Target, a LisH domain-containing protein from Agaricomycetes: MAVLPGKSSSDPVDGNLAATYTLIYSFLTKHSHTKAAEALKKSAKDVVVLKDNMEVDGPSLDRIVKEWKTLAPK

Starting antibody Fv: VH: EVQLVESGGVLVKPGGSLKLSCAASGFTSNADTESWVRQTPEKRLEWVATIEVIFRIKYYTDDVKGRFTVSRDNARNNLFLQMSHLRSEDTGIYYCSRAEFKNIKEFWGRGTTLTVSS VL: DIQMTQSPTSLSVSVGETVTITCRISENVNKQLAWYQQKEGKSPQLLVYAASNLADGVPSRFSGSGSGTQYSLKINSLQSEDFGNYYCQHYVGFQATFGGGTKVEIK

A model of the two together, with the target as the first chain:
Amino acid sequence: MAVLPGKSSSDPVDGNLAATYTLIYSFLTKHSHTKAAEALKKSAKDVVVLKDNMEVDGPSLDRIVKEWKTLAPK
Amino acid sequence: EVQLVESGGVLVKPGGSLKLSCAASGFTSNADTESWVRQTPEKRLEWVATIEVIFRIKYYTDDVKGRFTVSRDNARNNLFLQMSHLRSEDTGIYYCSRAEFKNIKEFWGRGTTLTVSS
Amino acid sequence: DIQMTQSPTSLSVSVGETVTITCRISENVNKQLAWYQQKEGKSPQLLVYAASNLADGVPSRFSGSGSGTQYSLKINSLQSEDFGNYYCQHYVGFQATFGGGTKVEIK
């Protein structure tokens, strides 16, 4: 059972894109940007259904960016 | 040869705890997601939990939130499901499943059976 | 929660017949829908993803169609190895729900 991103002739799912929107949504809600979070929910509906109180039990978006910077080439 | 093997299913009393394991071997590429899916005695399939491997985003069906935790040992390619406060409704065959997005590959184990009964 | 209604619950058919299984969903899943086959004693196996794309190795007698809230799996000229259970599944947003299943058995 899977998130099935796409070799599809339509472009209904990219697993990386769905994860990206989820991380952004989690970031916005954690920082009380409620209007922006709701706007993202509407804009992203064709890629991912974002739910209130969605549990994201991994690193926050800002931590992921920080970790990537330590690995990026100069 | 690629293989997923679940283990840890046993008979447990209601309220008990148990950790299931899924060992992956033979894979030459990384998983994008891994999931636990259970099948009830009535043959209904129920998604339980998914972990997105790179960002470690964890998703749960509502019924198991607060009771189950999915986790992964990336070094050993092992997937886990830590379960607590088990109920009779948790009885079933637990499958692990792995998805690789590049070529739309999906792999399933053979399942491990959990029975929650007095 | 997204509700899924799969029909029929069971079919009794002969080899060579054409079978259609449907899945109605309470919300638009934008073709993020899969079909699975499960033979007795085996794990589920992916047949169709993204509503209409056949997984590798799946015979061309299988086809998926639909959009929005209604999707179908069609088996043309059913073969003896096709008996078993079939499930639809949406996979929107790393969430998943399976339909109730359709048992396809020999007449």

Numbering is sequential along each chain; binder residues are marked heavy or light, and all others belong to the target. The target's N-terminal tail, M1 to P5, lay between the antibody chains, with M1 enclosed by framework and CDR3 residues. Heavy CDR-H2 covered helical A19, T22, L23 and I64 and the stretch from M54 to G58, while light CDR-L3 reached A18 and V49. All structures and effects here are model predictions, untested by experiment.

## Round 1: light Y91F and F94R

For binding, light Y91F with F94R was predicted to be detrimental. Light Y91 had packed against V3 and L4, and light F94 against V3 and A18. The variant could not be placed reliably. A charge among those nonpolar neighbors may have been costly, but neither mutation was isolated.

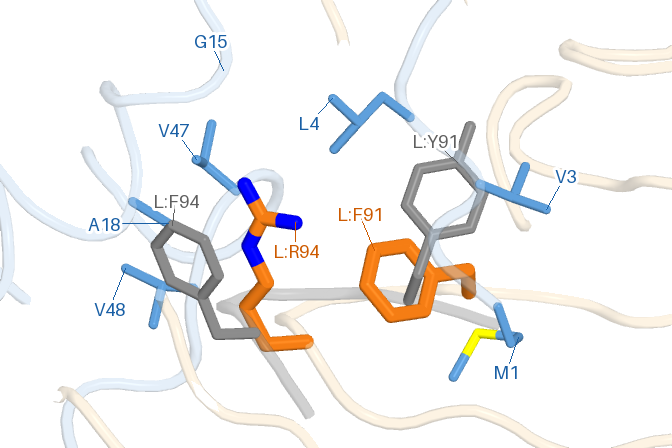
Light F94R and Y91F near V3, L4 and A18, with old side chains gray, new ones orange and target residues blue. In every panel, a dashed line is a polar contact in that particular model; the discussion ignores those that don't recur across predictions.

## Round 2: heavy F55M and light N30Y

The predicted outcome of heavy F55M with light N30Y was a loss of binding. Heavy F55 had rested on L23 and I64, whereas light N30 had no stable partner. No dependable pose emerged; flexible methionine may have covered that hydrophobic patch less well than a ring, though the tyrosine could also be responsible.

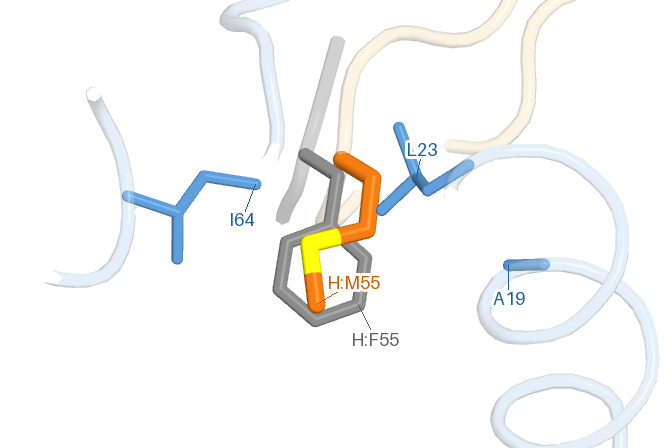
Heavy F55M with A19, L23 and I64.

## Round 3: light Q32N and Q95T

With light Q32N and Q95T, the modeled complex seemed more tightly bound. Both shorter side chains stayed peripheral: light 32 grazed P5 as well as D46, and light 95 brushed V49 instead of K51. Elsewhere, heavy S35 gained contact with M1 and heavy Y60 formed backbone hydrogen bonds with N53, suggesting an indirect benefit. Both mutations entered the baseline.

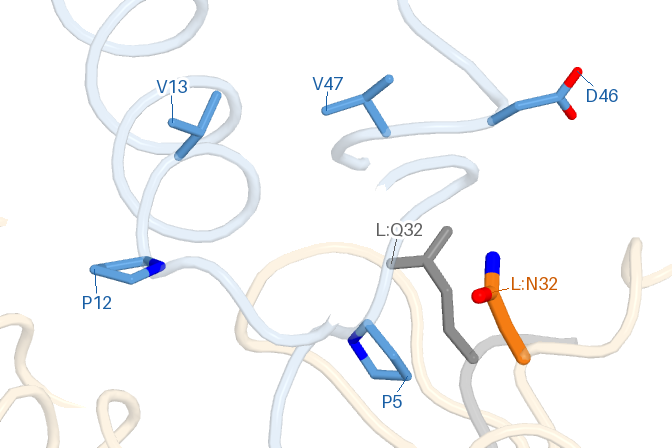
Light Q32N with P5, D46 and V47.

## Round 4: light F94Y

Light F94Y was modeled next and appeared to leave binding unaffected. The ring kept A18, traded A19 for P5 and hydrogen-bonded to the G15 backbone, while heavy R56 lost G58. Gains and losses may have canceled, and the baseline kept phenylalanine.

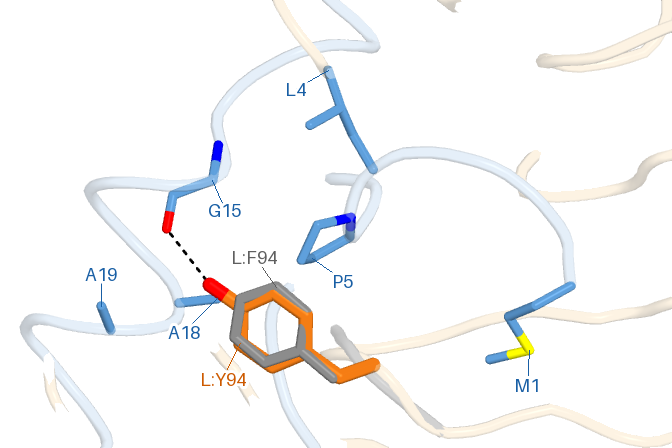
Light F94Y with P5, G15, A18 and A19.

## Round 5: heavy I54R

For heavy I54R, the predicted binding verdict was favorable. Isoleucine had made no consistent contact, but the longer, polar arginine reached N16 with a hydrogen bond. Heavy F55 also gained A19 and heavy F101 gained D14, although light Q89 and Y91 lost A2. The new bond plausibly helped, and the mutation joined the baseline.

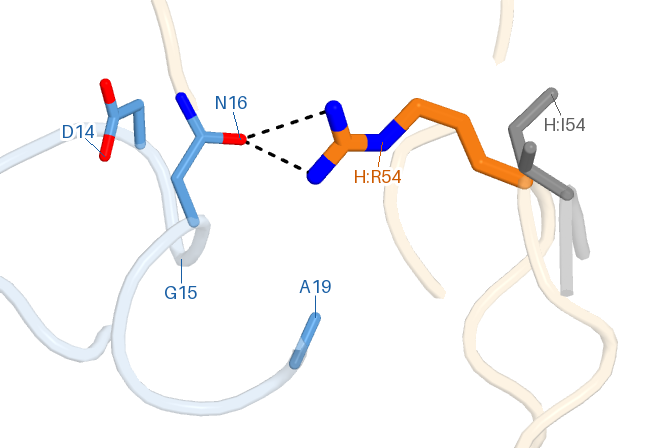
Heavy I54R with D14, G15, N16 and A19.

## Round 6: heavy T50G and light Y91R

In binding terms, heavy T50G with light Y91R was computed to be neutral. Glycine gave up only glancing contacts with M1 and V3. The arginine kept tyrosine's packing on L4 and added V3, including a hydrogen bond to its backbone, while heavy Y59 lost V48. Neither mutation was kept.

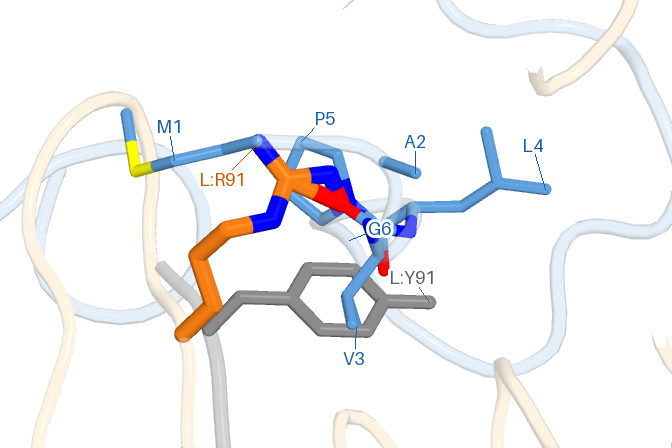
Light Y91R with the target tail, including V3 and L4.

## Round 7: heavy S97D and light G93D

Heavy S97D with light G93D produced a large predicted loss of binding. Heavy S97 had hydrogen-bonded to the M1 backbone, and light G93 had paired backbones with V47. The model found no convincing pose. Either carboxylate might have been hard to bury in such close quarters.

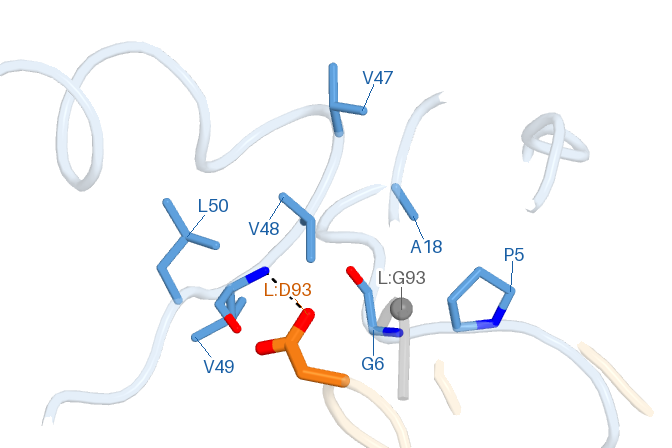
Light G93D with V47, V48 and V49.

## Round 8: light Y49N

With light Y49N, the predicted complex seemed just as tightly bound. Asparagine packed against L4 as tyrosine had, so this framework contact apparently did not need a ring. The baseline stood.

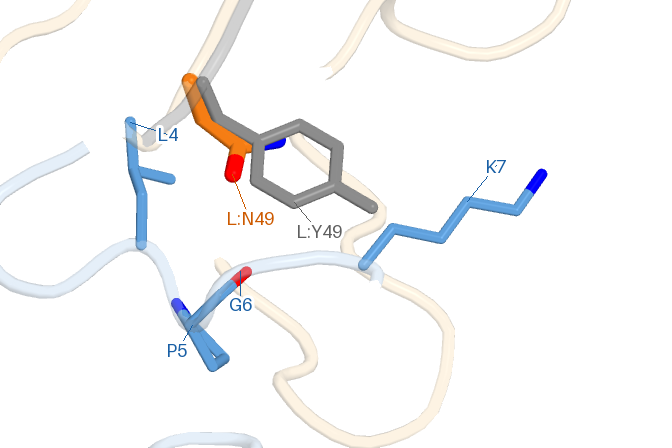
Light Y49N with L4 and P5.

## Round 9: light Y49F and Y91R

Modeling light Y49F with Y91R appeared to leave binding unchanged. Both positions let go of L4, and heavy F101 lost D14, but the arginine again packed on V3 and bonded to its backbone, perhaps compensating. The pair was not adopted.

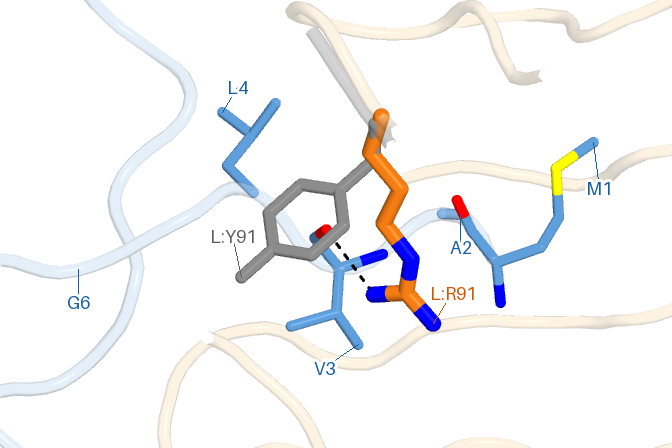
Light Y91R with A2, V3 and L4.

## Round 10: light Y49R and Y91F

On light Y49R with Y91F, the computed verdict was neutral. Both replacements still packed against L4, suggesting that neither tyrosine hydroxyl was essential. Light V92 exchanged V48 for D46 and V47, and heavy K65 lost D52. The baseline was retained.

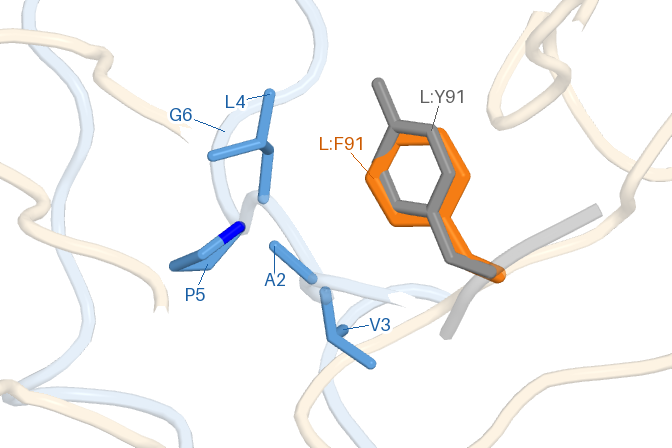
Light Y91F with V3, L4 and P5.

## Round 11: heavy S35I and light G93S

Heavy S35I with light G93S was predicted to be strongly detrimental to binding. The pose shifted: isoleucine only skimmed M1 and A2, where serine had packed against M1, and light 93 traded its backbone bond with V47 for bonding and packing with V49. Light Q89 and Y91 gained tail contacts, but heavy V37 lost M1, heavy Y59 lost V48 and heavy F55 lost its backbone bond to G58. Added bulk at either small residue may have displaced the target.

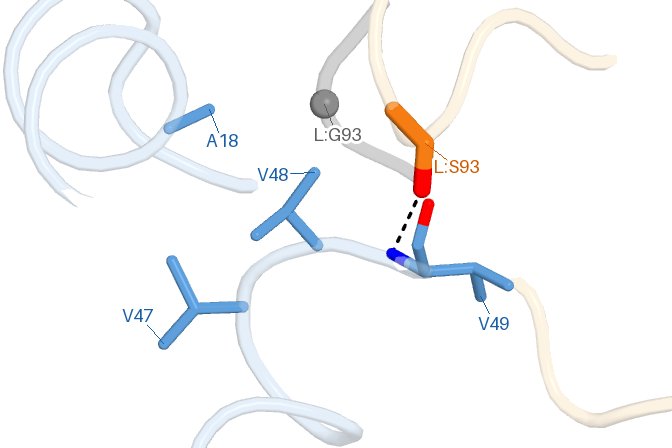
Light G93S with V47, V48 and V49.

## Round 12: heavy Y59F and light Y91L

The expected outcome of heavy Y59F with light Y91L was a gain in binding. Heavy F59 gave up the hydrogen bond to T22 but still packed on T22, V48 and M54. Light L91 contacted the tail from M1 through P5, where tyrosine had reached only L4, suggesting a better fit for the branched side chain. Light V92 gained D46 and V47, light F94 gained V48, and light Y36 lost M1. The pair became the baseline, with their separate contributions unresolved.

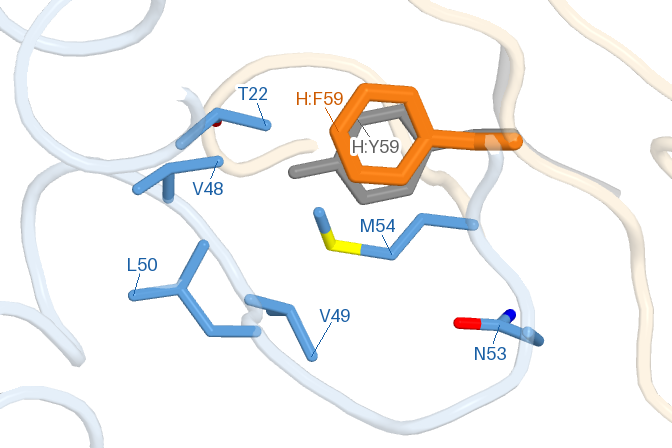
Heavy Y59F with T22, V48 and M54.

## Round 13: heavy S97K and light F94R

With heavy S97K and light F94R, the modeled complex seemed far more loosely bound. Heavy S97 had bonded to and packed against M1, and light F94 had covered A18, A19 and V48. No reliable pose remained. Each position had now taken a charge in another losing pair, which suggested, without proving, that these nonpolar surroundings disfavor one.

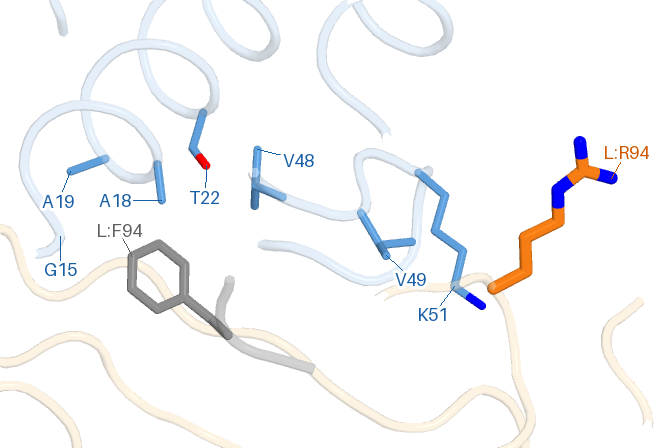
Light F94R, laid onto the earlier design's pose, with A18, A19 and V48.

## Round 14: light N32L and V92L

When modeled, light N32L with V92L appeared to have no real effect on binding. Light L32 packed on P5, replacing faint contacts with P5, K7 and D46, while light L92 covered D46 through V49 just as valine had. Heavy F101 lost D14 and light F94 lost V48. The extra bulk was not carried forward.

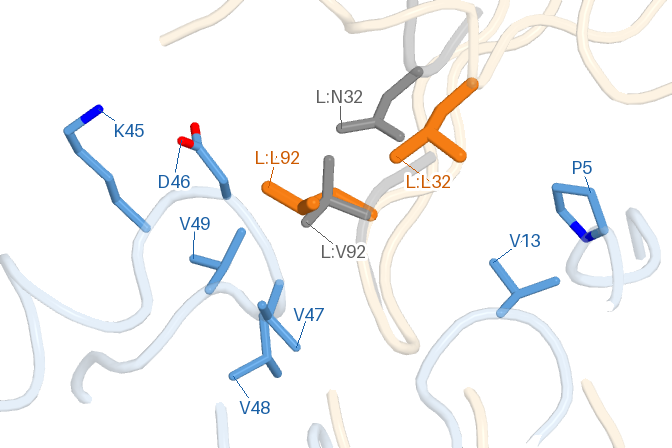
Light V92L and N32L with P5 and D46 through V49.

## Round 15: light L91F and A96I

For light L91F with A96I, the predicted verdict was neutral. Phenylalanine kept A2 through P5 but lost M1, which light I96 touched as alanine had. Light T95 gained V49, while heavy W47 and S97 lost contacts with M1 and heavy E106 stopped packing on A2. The tail seemed to accommodate the larger residues without benefit, so the baseline held.

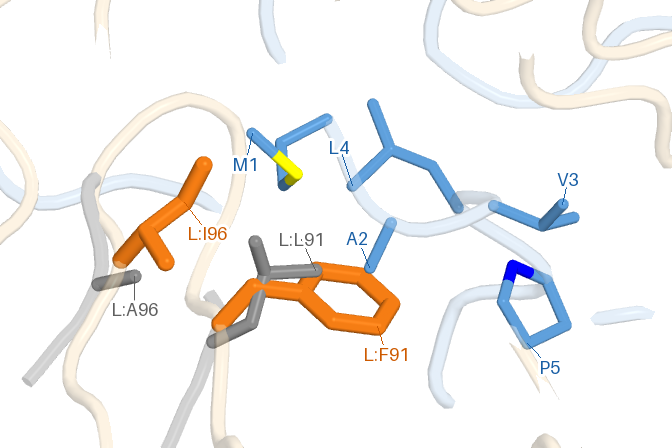
Light L91F and A96I with M1 through P5.

## Round 16: heavy S97L

As far as predicted binding went, heavy S97L was neutral. Leucine packed on M1 without serine's hydrogen bond, and heavy E106 and light Y36 bonded to that backbone instead. Heavy F101 gained A2, while light L91 lost A2 and light F94 lost V48. Size alone thus seemed an unlikely problem at heavy 97. The baseline kept serine.

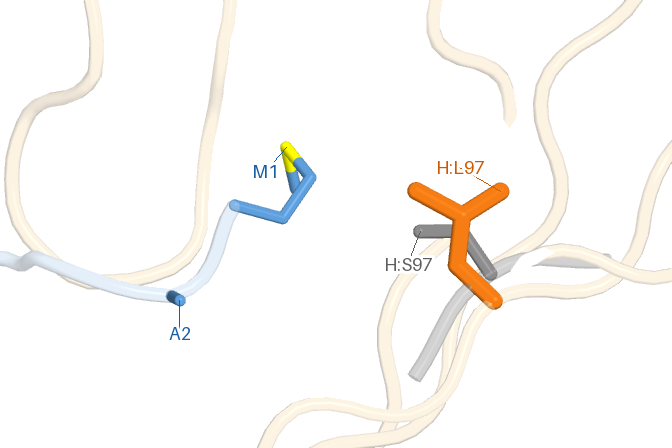
Heavy S97L with M1 and A2.

## The resulting design

The best design came from round 12 and carried heavy I54R and Y59F with light Q32N, Y91L and Q95T. It was predicted to bind far better than the start, with moderate confidence in its interface.

Final sequence: VH: EVQLVESGGVLVKPGGSLKLSCAASGFTSNADTESWVRQTPEKRLEWVATIEVRFRIKFYTDDVKGRFTVSRDNARNNLFLQMSHLRSEDTGIYYCSRAEFKNIKEFWGRGTTLTVSS VL: DIQMTQSPTSLSVSVGETVTITCRISENVNKNLAWYQQKEGKSPQLLVYAASNLADGVPSRFSGSGSGTQYSLKINSLQSEDFGNYYCQHLVGFTATFGGGTKVEIK

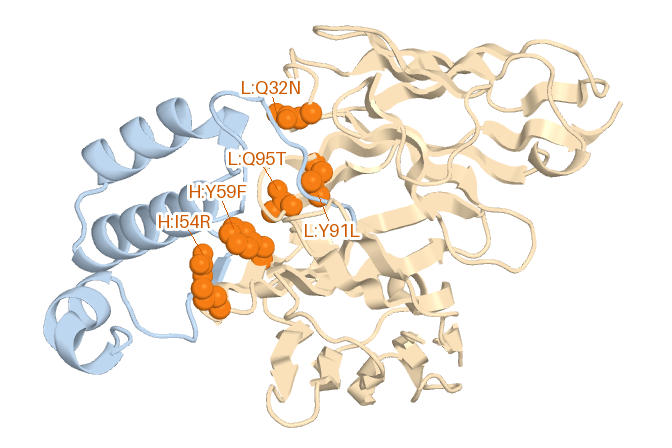
The final complex, with the target pale blue, the binder pale orange and side chains that differ from the start as orange spheres.

## What the predictions favored

The models favored an uncharged pocket for M1, lined by heavy S35, V37, W47, S97 and W108 and light A96, with heavy E106 bonding to the tail's backbone. Light L91 spanned the tail, although positions 91 and 49 of the light chain both tolerated varied chemistry.

On the target's body, they favored hydrophobic coverage: heavy F55 and I57 around A19 and L23, heavy F59 on T22, V48 and M54, an aliphatic light 92 along D46 to V49, and an aromatic light 94 at A18. Polar contacts completed the site, with heavy R54 bonding to N16, heavy K58 and D62 forming salt bridges with D57 and K51, and heavy CDR-H2 pairing backbones with E55, D57 and G58.

The predictions argued against charge at heavy 97 or light 94, replacing light G93, enlarging heavy S35, and combining heavy F55M with light N30Y. Each caution came from paired mutations, so the individual culprits remain uncertain.